Engineer: The biotinyl-binding domain of Dictyostelium discoideum acetyl-CoA carboxylase exposes greasy methionines and prolines beside serines and polar backbone. How does a 76-residue minibinder cover such a surface without stranding polar groups away from water?

Target: FSQEYDPSILRTSSPGKLVRYLVDDGSLVVKGTPFAEIEVMKMYMPLLVPEKGIIKFVLTEGSVMAPGAIIANLE

Starting binder: SDEEVERKLKELQEEVKQLAEKYKDNPELQKKFKDFYNLIQQMIQNARNGIPIPEAQVDIFAEALRQKMAEEIAAQ

Computed backbone of the complex, before any changes:
């Protein structure tokens, strides 16, 4: 438990694939905005922004994700 | 809340376990449901270890998983 939760770091909790972003890089997003679509065991679902901010992409579309992988940041 | 997220994931995991038992004589479904069970266990563990899941995200995942399980059963 040495790390604290940081809502400005957008992670996946599950393994899978980043299919596509649903917002523009550098745009203002609000809590609850779907920002990415992921594939997990052939299920496709959106990931939601947990807090408002300016989104900055980190992971490239099509990348395979391990649990905890950083997808994007909020500024 | 973190308590509510874990409760929802454990409830969903129990649903998957019951389906795996119900279809224990179907190896294809059994394997798929065991894989779903393990995925949920991983998500529970990750939430405990500092990768929290918004409650709304858990609801989205649960609905997707229930739909997927129904589709797999119907495909038999």

Analyst: The structures and binding effects discussed here are all computed, not measured. Each variant is compared with the template, the best design so far.

Engineer: Can I order M43Q/N46L/P54L/A64V without worrying about losing binding?

Analyst: Yes, predicted binding improves, and this becomes the template. On binder helix 2, Q43 hydrogen-bonds to target S13 and S14, which methionine only grazed, while L46 trades a bond to the S13 backbone for packing. Loop residue L54 meets target P50, and V64 on helix 3 reaches target M43 and M45 more fully than alanine. No single mutation can take the credit.

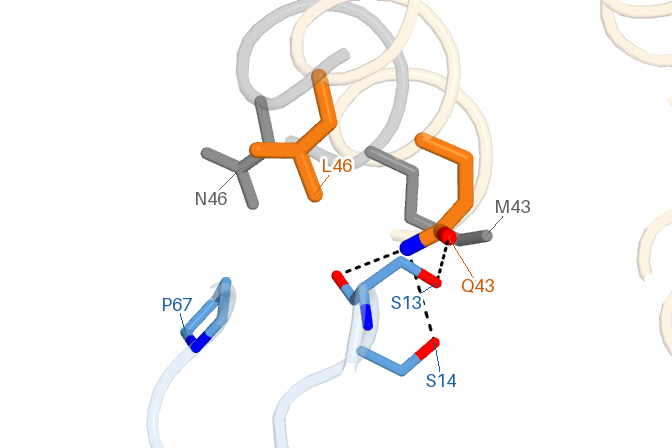
M43Q and N46L near target S13, S14 and P67, with old side chains gray, new ones orange and target residues blue. These views use one predicted model apiece and draw its polar contacts as dashes; the text follows the consensus of the predictions, so the two can differ.

Engineer: Is binding worse or better with L54D?

Analyst: Neither, by prediction, so the template stays. Aspartate leaves target P50, but new backbone hydrogen bonds from the binder loop to target E4 and Y5 may compensate.

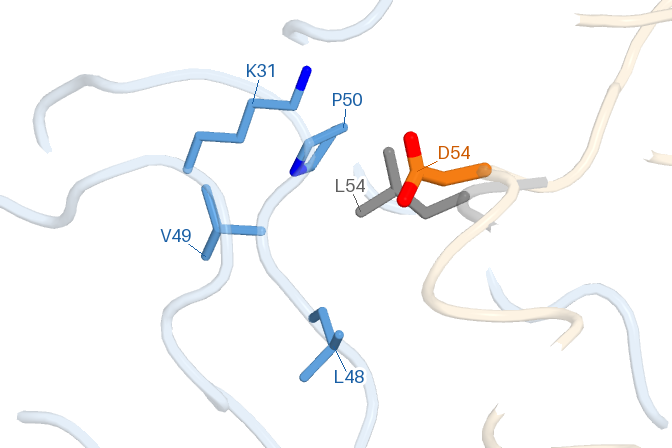
L54D near target K31, L48, V49 and P50.

Engineer: Is the G50M variant going to bind worse?

Analyst: Yes, it is predicted to. The loop methionine only brushes the target's N-terminal stretch, while binder Q43 loses its hold on target S13. Glycine may permit a loop shape that methionine disfavors.

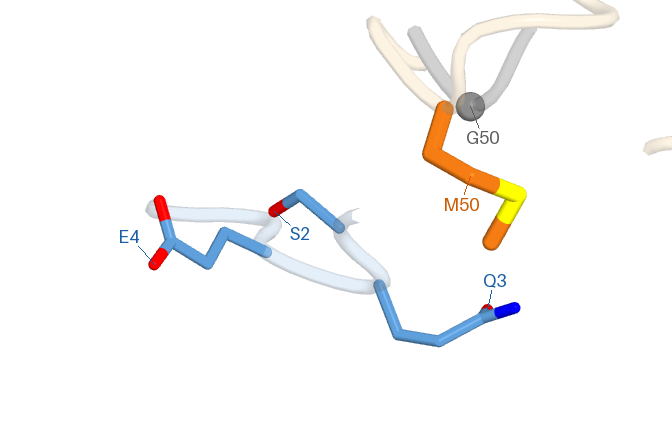
G50M near target S2, Q3 and E4.

Engineer: Does the design bind better with L54F?

Analyst: No, modelled binding is about the same. The ring keeps target P50 and adds K31, G32 and L48, but that broader coverage brings no evident benefit.

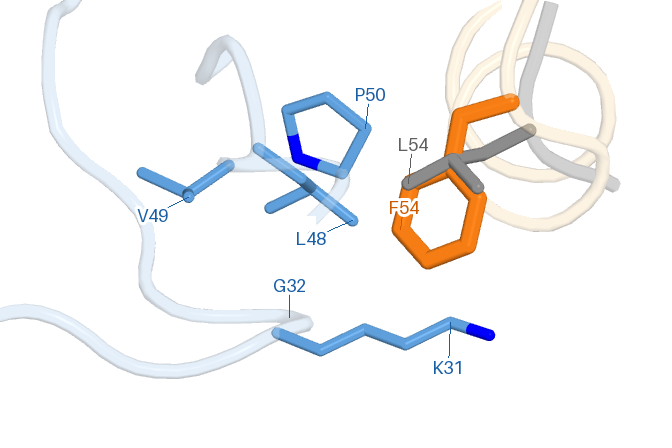
L54F near target K31, G32, L48, V49 and P50.

Engineer: Following F36Y/Q42T/L54P/E72D, how does the binder compare with the template?

Analyst: Comparably, in the prediction. On helix 2, Y36 still meets target M41 and T42 settles against target P67. Proline withdraws from target P50, and binder Q43 loses some hydrogen bonding, so gains and losses may cancel. Position 72 on helix 3 makes no lasting contact either way.

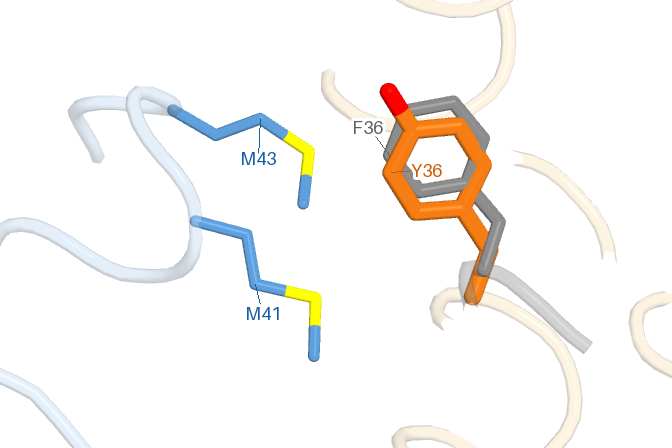
F36Y near target M41 and M43.

Engineer: Can I order F36W without risking binding?

Analyst: Yes, binding is expected to hold steady. The larger ring rests on target M41 as phenylalanine does and finds no new partner. F36 stays.

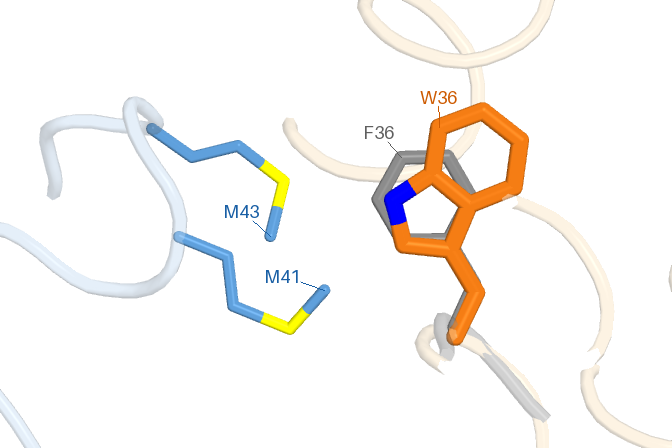
F36W near target M41 and M43.

Engineer: Is binding worse or better with F36V/Q43L/L46T/K68V?

Analyst: Neither; predicted binding is about unchanged. Binder V36 hardly reaches target M41, and L43 replaces hydrogen bonds to target S13 and S14 with packing. Binder T46 bonds to the S13 backbone instead, perhaps compensating, while V68 on helix 3 retains target M43.

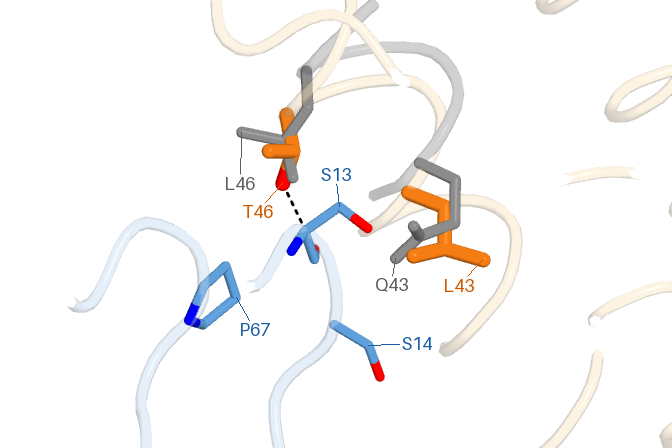
Q43L and L46T near target S13, S14 and P67.

Engineer: Is the K68W variant going to bind worse?

Analyst: Yes, computed binding is worse. Tryptophan keeps target M43 and adds K42, so the contacts don't explain the loss.

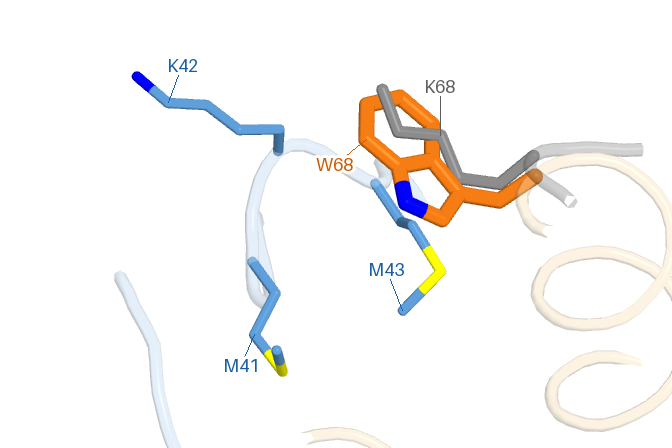
K68W near target M41, K42 and M43.

Engineer: Does the design bind better with F36N/L39W/Q57S/L65W?

Analyst: No, it is predicted to be far worse, and the binder cannot be placed reliably. In the template, F36, L39 and L65 together cover target P15, V40, M41 and M43, while Q57 on helix 3 bonds to the backbone of target P46 and L48. Both patches may be disrupted, but the mutations' effects cannot be separated.

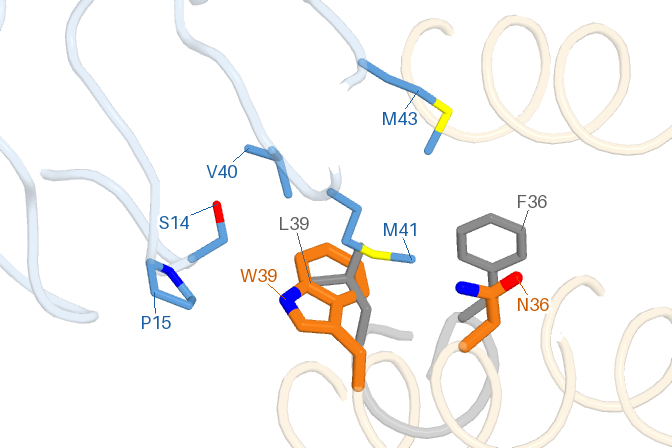
L39W and F36N near target S14, P15, V40, M41 and M43.

Engineer: Following L65M, how does binding compare with the template's?

Analyst: It is predicted to be slightly better, and M65 is carried forward. This helix 3 position still lies against target M43, which binder F36 now reaches too. A flexible, unbranched side chain may let the nonpolar cluster settle more closely.

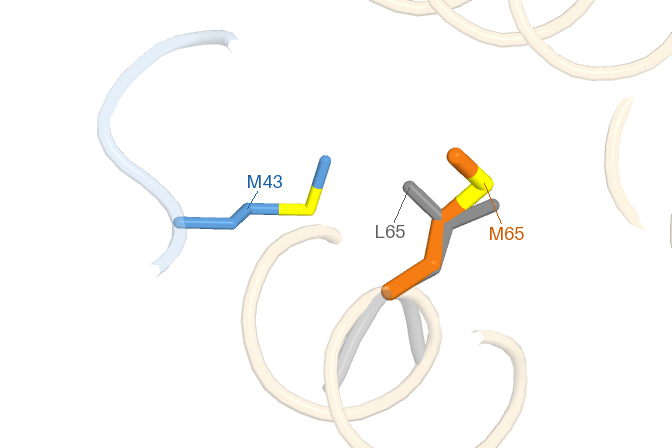
L65M near target M43.

Engineer: Can I order Q57V without worrying about binding?

Analyst: No, predicted binding drops sharply, leaving no trustworthy model of the complex. Glutamine bonds to the backbone of target P46 and L48 and leans on L47. Short, beta-branched valine probably cannot reach that strand, and it suits a helix less well.

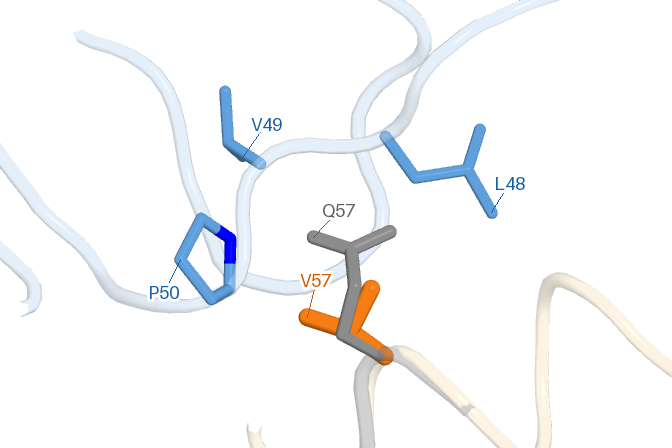
Q57V near target L48, V49 and P50, with the old binder laid onto the new pose.

Engineer: Is binding worse or better with D35T?

Analyst: Worse, by prediction. Either residue touches target M41 from helix 2, but binder L39 now loses M41 and F36 loses target M43. Threonine's branching may unsettle its neighbors.

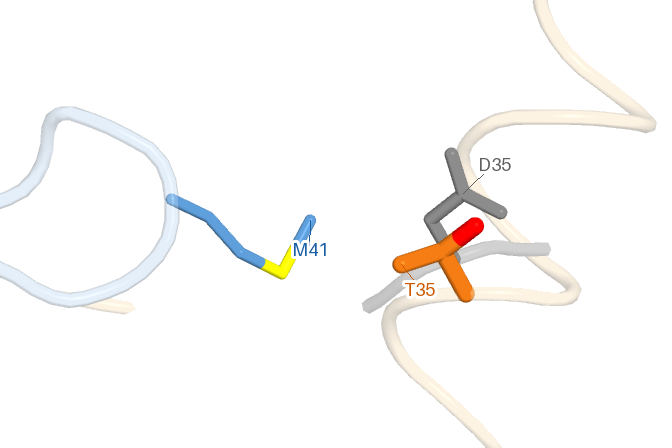
D35T near target M41.

Engineer: Is Q42T alone going to bind worse?

Analyst: No, it is expected to bind about equally. Glutamine skims target P15 and P67, whereas threonine sits against P67, apparently a minor contribution. Q42 stays.

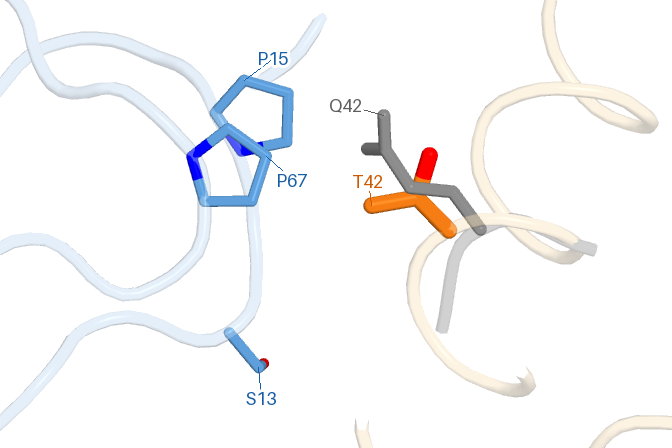
Q42T near target S13, P15 and P67.

Engineer: Does the design bind better with N26S/Q43M/L46N/M65L?

Analyst: No, about the same in the model. Binder M43 gives up the serine hydrogen bonds, but N46 regains the target S13 backbone. Binder L65 still meets target M43, and loop position 26 stays off the interface. Restoring three starting residues costs little, which hints that P54L or A64V contributes to the first gain, without isolating either.

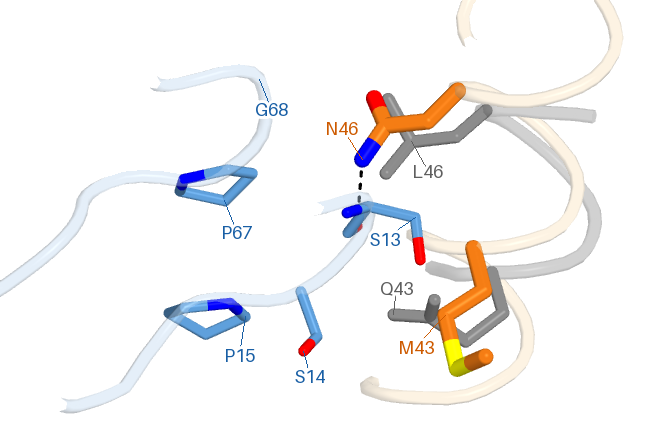
L46N and Q43M near target S13, S14, P15, P67 and G68.

Engineer: Following F61L, how does the binder compare with the template?

Analyst: It is predicted to bind slightly worse, so F61 stays. Both side chains lie against target M45 from helix 3, and binder I51 even picks up target Q3. The broad face of an aromatic ring may simply suit a methionine better than the smaller leucine does.

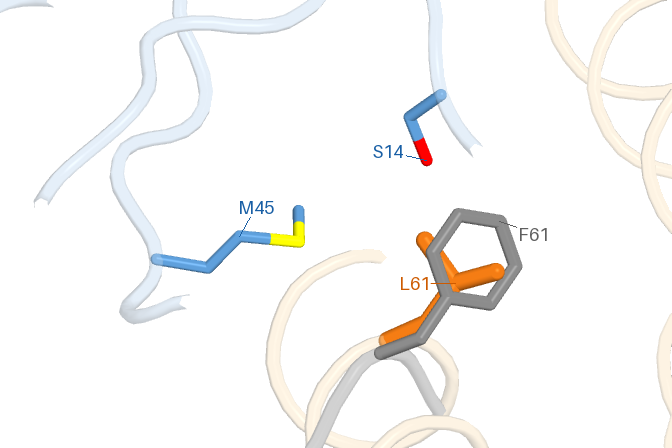
F61L near target S14 and M45.

Engineer: Can I order I51M without worrying about losing binding?

Analyst: Yes, binding is expected to improve, and this becomes the template. In the outgoing template I51 has no stable partner, whereas methionine extends from the loop across target Y5, R11, T12 and S13. Neighboring binder P52 also gains target P7. Methionine's length and flexibility probably let it follow that surface.

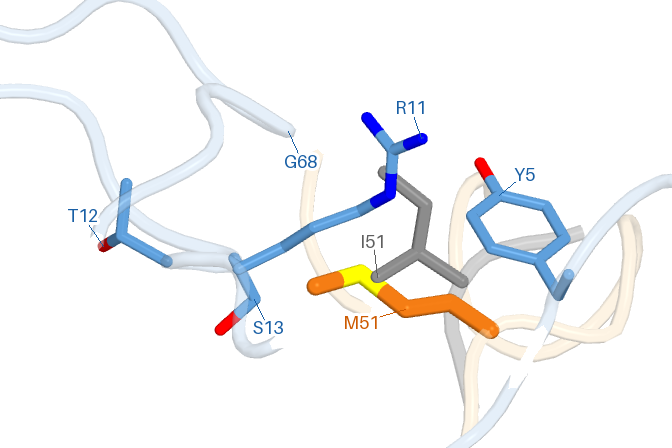
I51M near target Y5, R11, T12, S13 and G68.

Engineer: Is binding worse or better with V64K?

Analyst: Neither; computed binding is about unchanged, and V64 stays. Lysine keeps the packing against target M43 and M45 and adds a hydrogen bond to the backbone of target Y44. Meanwhile binder F36 loses target M43 and binder Q43 loses its bond to target S14, which may offset the gain.

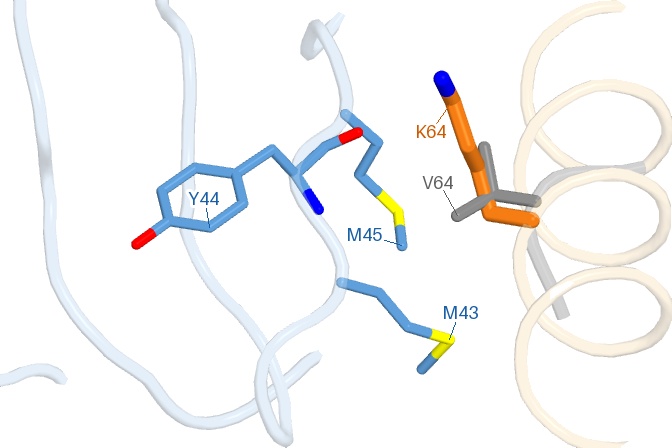
V64K near target M43, Y44 and M45.

Engineer: Is the Q57F variant going to bind worse?

Analyst: No, it is predicted to bind about equally, and Q57 stays. Phenylalanine gives up the hydrogen bonds to the backbone of target P46 and L48, but keeps L47 and adds M45. Set beside valine, this suggests that the position needs a side chain long enough to engage the strand, whether by hydrogen bonding or by broad packing.

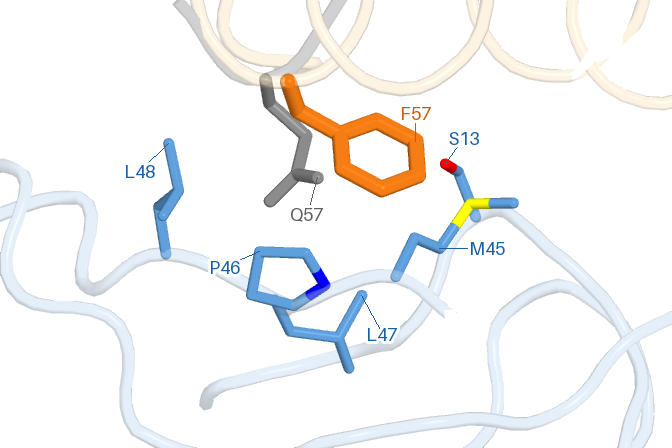
Q57F near target S13, M45, P46, L47 and L48.

Engineer: Which design comes out best overall?

Analyst: The one carrying M43Q/N46L/I51M/P54L/A64V/L65M. It is predicted to bind far better than the starting binder, and its interface is modelled with confidence.

Final binder: SDEEVERKLKELQEEVKQLAEKYKDNPELQKKFKDFYNLIQQQIQLARNGMPILEAQVDIFAEVMRQKMAEEIAAQ

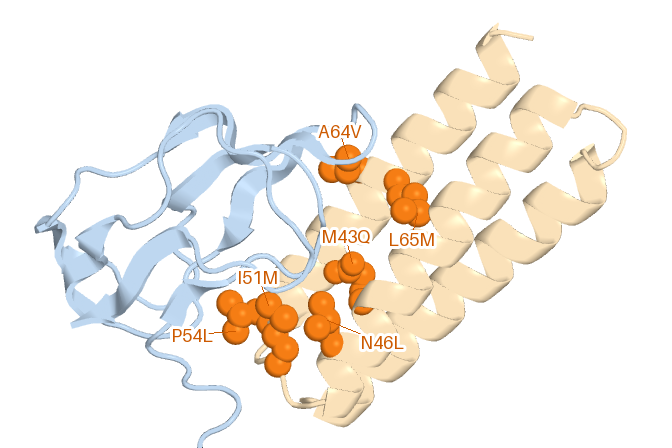
The whole final complex, with the target pale blue, the binder pale orange and the side chains that differ from the start as orange spheres.

Engineer: What does this target want from a binder?

Analyst: The predictions favor a nonpolar cover over target M41, M43 and M45, supplied by binder F36, L39, F61, V64 and M65, with I60 continuing it over target P46 and L48. Phenylalanine at 61 and methionine at 65 each have a slight edge over leucine. Position 36 accepts another aromatic ring, and 64 accepts lysine.

They also favor a long side chain at binder position 57, either glutamine bonding to the target's strand or phenylalanine lying against it, and a flexible methionine at 51 spanning target Y5 and R11 through S13. Near target S13, a hydrogen bond from either binder position 43 or 46 appears to serve, while 42 and 54 tolerate variety.

The predictions disfavor valine at binder position 57 most strongly among single mutations, followed by methionine in place of G50, threonine in place of D35 and tryptophan at 68. The combination F36N/L39W/Q57S/L65W is also one to avoid. Extra contacts alone do not ensure better predicted binding, so a new side chain is best judged together with what its neighbors keep or lose.